# Tuning a nanobody against a cyanobacterial PIN domain protein

The target, a PIN domain-containing protein from Cyanophyceae (possibly one domain of it): MKAIFADTFYWIALINSRDTWHLRAIEVSQELSNSPLIISDGIIDELFAYSSKRGDLMRLKVSELYKIFLKDPNIQIIFYTPEIRQKGIDLYEQRPDKGYSLVDCISMVIMKEIGISEVLTNDKHFAQEGFTILFPE

The starting binder, a nanobody (VHH): DVQLQESGGGLVQAGGSLRLSCAASGSIFDFFELGWWRQAPGKEREFVARIRGFILIELADSVKGRFTISIDSAENTLALQMNRLKPEDTAVYYCFAKDEDDYWGQGTQVTVSS

Folding the sequences together gives this model.
Amino acid sequence: MKAIFADTFYWIALINSRDTWHLRAIEVSQELSNSPLIISDGIIDELFAYSSKRGDLMRLKVSELYKIFLKDPNIQIIFYTPEIRQKGIDLYEQRPDKGYSLVDCISMVIMKEIGISEVLTNDKHFAQEGFTILFPE
Amino acid sequence: DVQLQESGGGLVQAGGSLRLSCAASGSIFDFFELGWWRQAPGKEREFVARIRGFILIELADSVKGRFTISIDSAENTLALQMNRLKPEDTAVYYCFAKDEDDYWGQGTQVTVSS
């Protein structure tokens, strides 16, 4: 099966029942139940930042989600190295007019290096760089 | 005030199949953990299957390869497909849901005859 990069958008949609995309993300998760998923340090950090001021329940859900990332054999965490971070910063600098976050840039670098083209996001920045976004509308 | 309602239990011959369903009074998708437990007469309630965070599926060793847990988003239900049933699977099956608190259904009887 092809691996898929799972952006912060996807995980927030899954764990926040009030997210506009909640039901759609659940449907997608059931369709992809055996597909390998890739995430990074940056995605994990964004999830914890997202939950930090959203109450005890959301903070617990993100902590439990992190434990799921460690336990599920279909989920691989790519840890940042100085080299990957620098490549992300290089892309960030090469696209001064695009408004990409550093996390997005590093995610794109990871995807290119491991040869994956699909990403669980609605963020058109990934489409602008030639990736296939799985929540287009 | 969450209510869970199981359905699909019954009597089946060994080797047969049953599909259990569980509906919640609200949305089943409000719960971070959803699962099935069972209790045979004179035994303690035991874990059967669960889904956590809508992605992590765990099955008890005794049912791996025979049972499948799933969520039906169209029907707003949690399901347990039970194949190649054995007399040892005879039990009352309970739906379980958890967010802040634990919620249990009233149970549905599954009886597997030899």

The site is mostly helical. It includes the target's hydrophobic W11, I15, L23, I26, L57, L65 and I68, alongside H22 and the charged K61, E64 and D72. All three of the binder's CDR loops reach it. Residues are numbered sequentially along each chain, without an antibody numbering scheme.

Nothing here was measured in a laboratory: the structures and changes in binding all come from computation. Each step is compared with the parent sequence, the best design up to that point.

## The CDR3 acids and the CDR2 loop

The first step is D99S/E100D in CDR3. Both original acids rest against the target's L57, and D99 forms a salt bridge with its K61. The pair is predicted to weaken binding, so the parent sequence stays. The variant cannot be placed reliably on the target. Serine cannot form the salt bridge and aspartate has less reach than glutamate, so either substitution could be responsible.

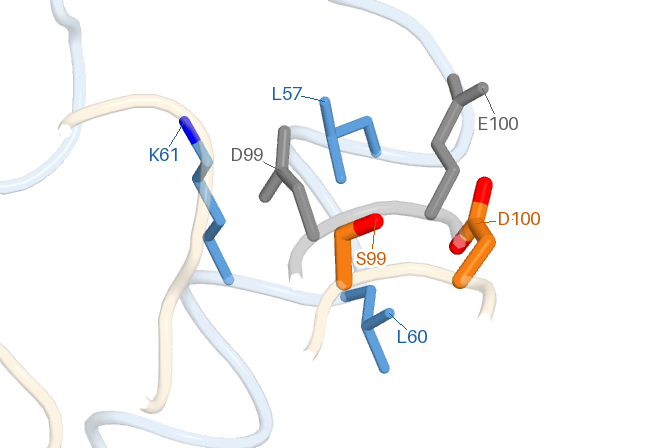
D99S/E100D beside target L57, L60 and K61, with old side chains in gray, new ones in orange and target residues in blue. The close-ups each come from a single predicted structure, whose polar contacts are dashed; some don't hold up in repeat predictions, and the text doesn't count them.

L56V/D99S combines the same serine with a smaller residue in CDR2, where the binder's L56 touches target I68 and D72. Again the prediction is weaker binding, and neither substitution is kept. No dependable structure emerges. Losing the charge at 99 is common to both steps, which makes it a suspect, though D99S is never tested alone.

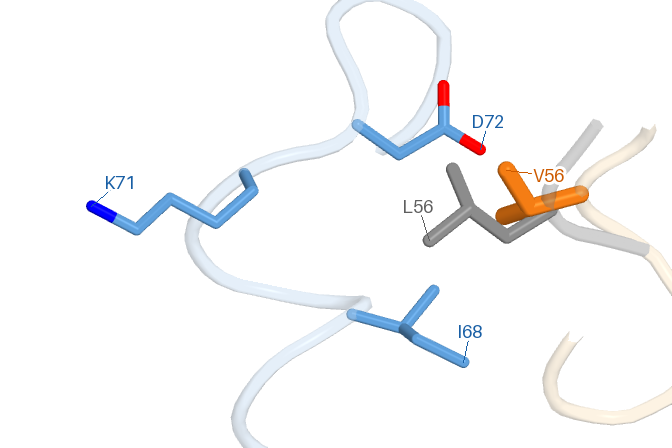
L56V near target I68, K71 and D72.

R52N/I55F alters two CDR2 residues. R52 forms a salt bridge with target E64 but also lies near the like-charged K71, while I55 sits against target W11 and I68. This step is predicted to weaken binding and is dropped. With the binding pose uncertain, the lost charge cannot be told apart from possible crowding by the new ring.

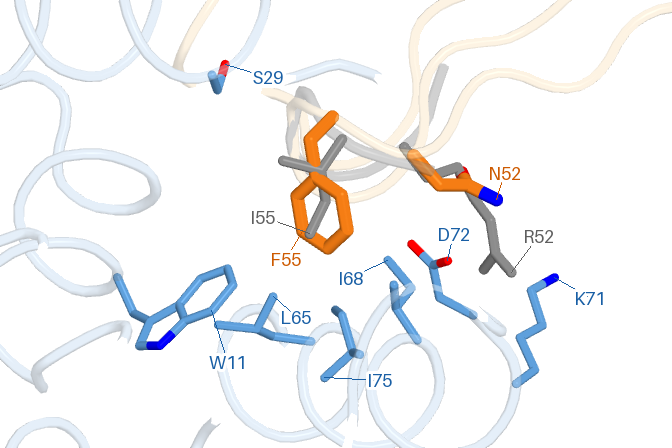
R52N/I55F with target residues including W11, I68 and K71.

Next comes G53F/D99E. The binder's G53, in CDR2, only grazes target L14 and I68, while D99 contacts L57 and K61. The step is predicted to strengthen binding greatly, and it becomes the parent sequence. F53 now lies against target I15, K61, E64, L65 and I68, and E99 preserves the aspartate's contacts. Nearby, the binder's R52 trades its salt bridge for contact with I68, and its F32 lets go of E64 and I68. The ring probably fills space that glycine left empty, although this step alone cannot divide the credit.

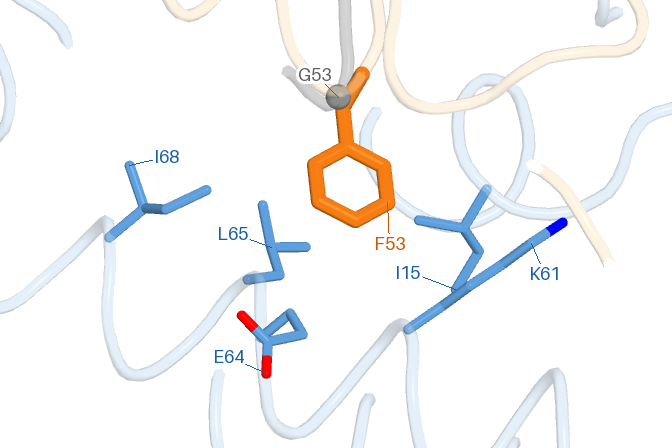
G53F among target I15, K61, E64, L65 and I68.

## CDR1 and its contacts with the target helices

F29D puts an acid in place of a CDR1 ring that lies on target L23 and I26; the backbone of F29 also hydrogen-bonds to H22. Predicted binding weakens, and F29 stays. The aspartate touches only H22, without the hydrogen bond, and the binder's E99 loses its salt bridge. A short, charged side chain is probably a poor cover for these two aliphatic residues.

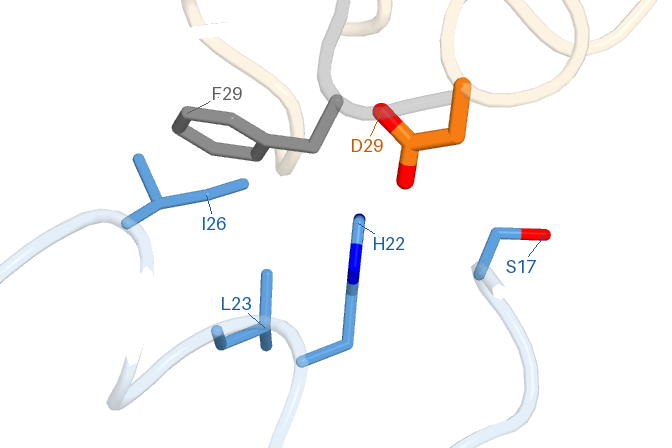
F29D near target S17, H22, L23 and I26.

In F32G/E99R, both binder positions border the target's K61: F32 leans on it, and E99 pairs with its charge while touching L57. The result is a large predicted weakening, so the parent sequence is unchanged. The model finds no convincing placement. Removing the ring and bringing a positive charge toward the lysine are both plausible causes.

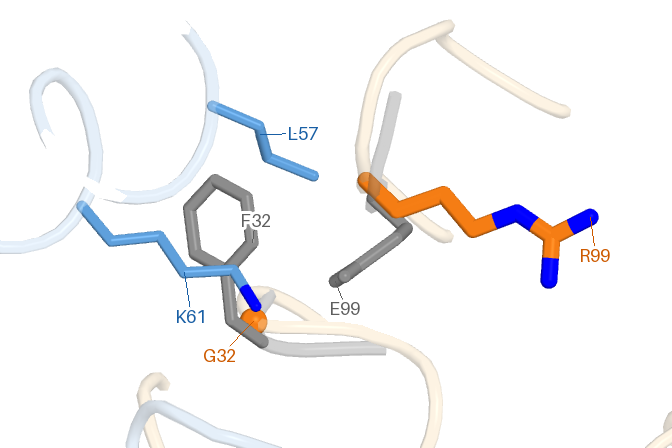
F32G/E99R overlaid on the parent sequence's pose, beside target L57 and K61.

F32K changes only the ring that leans on target K61. This substitution is also predicted to weaken binding sharply and is discarded. Its pose is unreliable, but chemistry suggests an explanation: a flat ring can cover the hydrocarbon stem of K61, whereas a second lysine offers less packing surface and a repelling charge.

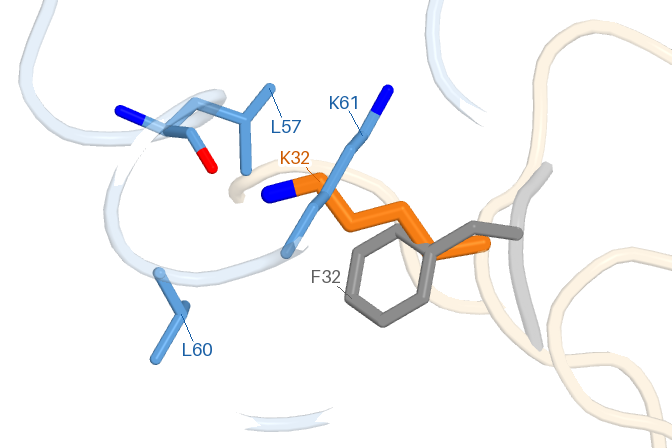
F32K overlaid on the parent sequence's pose, near target L57, L60 and K61.

D30Y replaces a CDR1 residue that just brushes the target's S17. Predicted binding is essentially unchanged, so D30 remains. Tyrosine makes the same faint contact, suggesting that extra bulk finds little to pack against here.

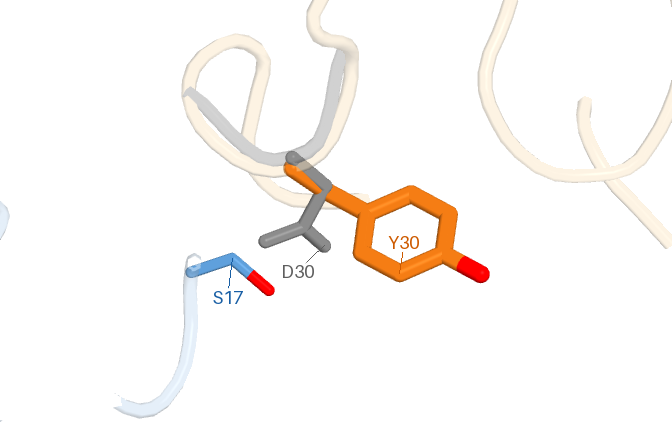
D30Y beside target S17.

## CDR2 around the target's I68

R52G/L56K replaces two binder residues that both rest on target I68. The combination is predicted to weaken binding substantially and is not carried forward. G52 hardly reaches I68, and K56 only skims D72. The binder's F54 also loses target L14 and H22, and F29 loses its hydrogen bond. Uncovering I68 may loosen the wider interface, and a lysine near the acidic D72 does not appear to compensate.

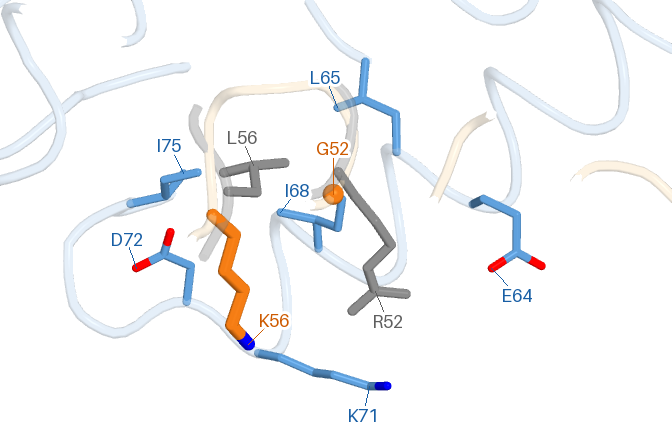
R52G/L56K with target residues including E64, I68, K71 and D72.

L56Q exchanges the leucine on target I68 for a neutral, polar side chain. It is predicted to strengthen binding and enters the parent sequence. Q56 still touches I68. Elsewhere, the binder's R52 regains its salt bridge with E64, and I55 shifts from target S29 to W11. A small adjustment of the loop may be responsible, since the glutamine's own contacts do not explain the gain.

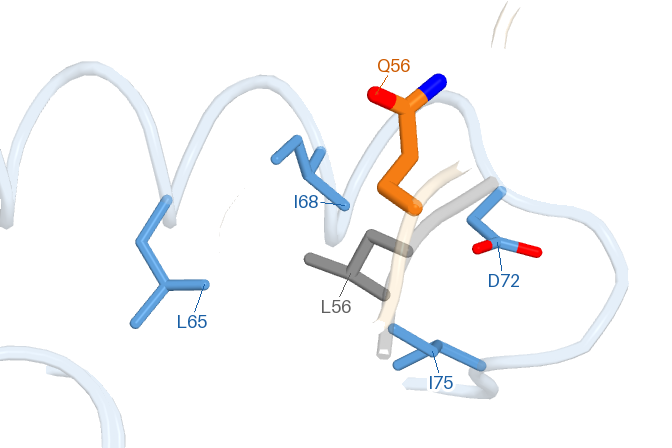
L56Q near target L65, I68, D72 and I75.

Q56F/K98R follows. The binder's Q56 rests on target I68, while K98 in CDR3 has no lasting contact with the target. Predicted binding strengthens, and both substitutions are kept. F56 reaches target W11, L65, I68, F69, D72 and I75, while R98 still makes no consistent contact. The R52 salt bridge disappears again, I55 returns to S29, and the binder's E100 picks up L57. The ring's fit in this largely hydrophobic patch is the likelier source of the gain, but neither substitution is tested alone.

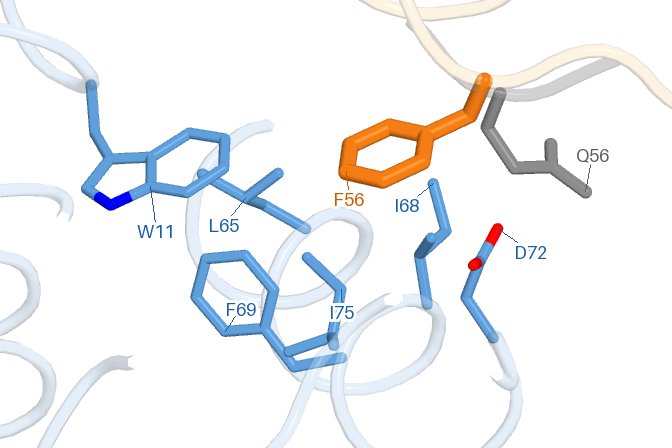
Q56F among target W11, L65, I68, F69, D72 and I75.

## Positions 29 and 30 of CDR1, 53 and 54 of CDR2

D30F returns to the binder aspartate that brushes target S17. The prediction shows no real change in binding, and the parent sequence stands. Like tyrosine, phenylalanine only skims S17, so this position probably lies at the rim of the interface.

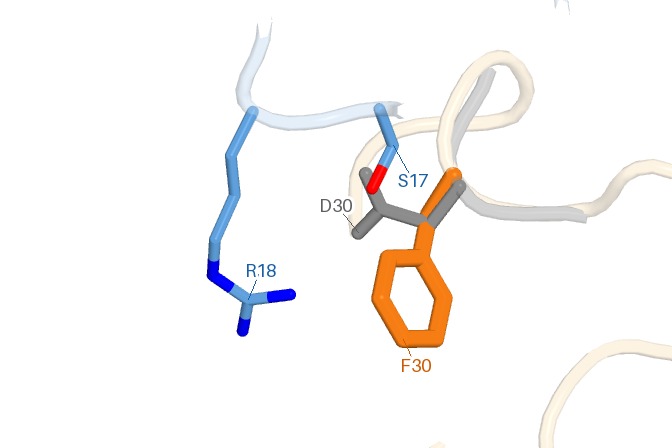
D30F near target S17 and R18.

F53G removes the binder ring that contacts target I15, K61, E64, L65 and I68. This is predicted to weaken binding greatly, so F53 is retained. Glycine manages only a faint contact with L14. The binder's F32 gains I15 and E64, and R52 recovers its salt bridge, but these do not make up the loss. Because E99 stays in place, this step isolates F53 and supports it as the main source of the earlier G53F/D99E gain.

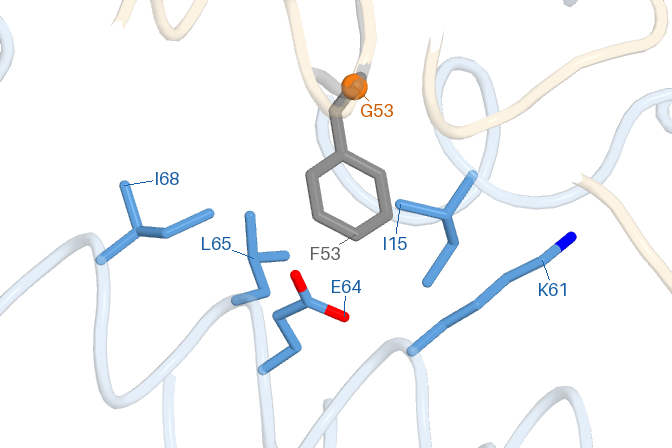
F53G with target I15, K61, E64, L65 and I68.

F29I/F54M replaces two binder rings that share the target's I26. F29 also touches L23 and hydrogen-bonds to H22 through its backbone, while F54 lies against H22. Weaker binding is predicted, and both rings stay. I29 keeps the hydrogen bond and contacts H22 and I26 but misses L23; M54 holds only I26. The binder's F56 also loses target F69. Hydrophobicity alone seems insufficient, and the breadth of one or both rings may matter.

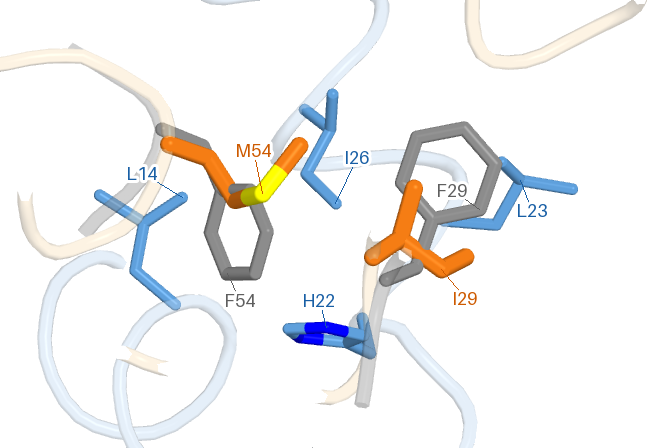
F29I/F54M near target L14, H22, L23 and I26.

D30Q places a neutral amide where the binder's aspartate grazes target S17. Predicted binding stays about level, and D30 is kept. Glutamine is just as marginal a contact. The binder's E99 loses its salt bridge in this model, a caution against treating any single charge pair as decisive.

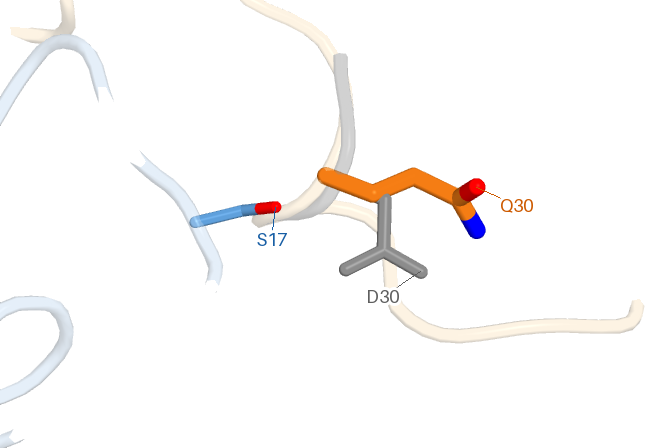
D30Q beside target S17.

## The assembled interface

The best design overall carries G53F/L56F/K98R/D99E relative to the start. It has a confidently modelled interface and is predicted to bind much more strongly than the starting nanobody.

Its sequence: DVQLQESGGGLVQAGGSLRLSCAASGSIFDFFELGWWRQAPGKEREFVARIRFFIFIELADSVKGRFTISIDSAENTLALQMNRLKPEDTAVYYCFAREEDDYWGQGTQVTVSS

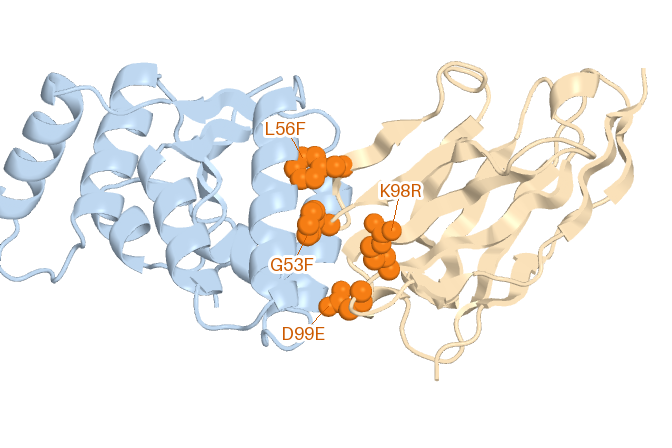
The whole final complex, with the target in pale blue, the binder in pale orange and side chains that differ from the start as orange spheres.

## What this target wants

The predictions favor broad aromatic side chains on the target's helical surface. The clearest case is binder F53, set among target I15, L65, I68 and the stems of K61 and E64. Binder F56 extends that coverage toward W11, F69 and I75, though its evidence comes from a paired substitution. They also favor keeping binder F29 and F54 over the target's H22, L23 and I26, and F32 against K61.

Charge pairs appear secondary. An acid at binder position 99 suits target K61, but the salt bridge from binder R52 to target E64 comes and goes without tracking predicted binding. Binder position 30 accepts acidic, amide and aromatic residues about equally.

The predictions argue against glycine at binder position 53, an acid at 29 and lysine at 32. With less certainty, because the substitutions came in pairs, they also discourage shortening R52, removing or reversing the charge at 99, and putting lysine at 56.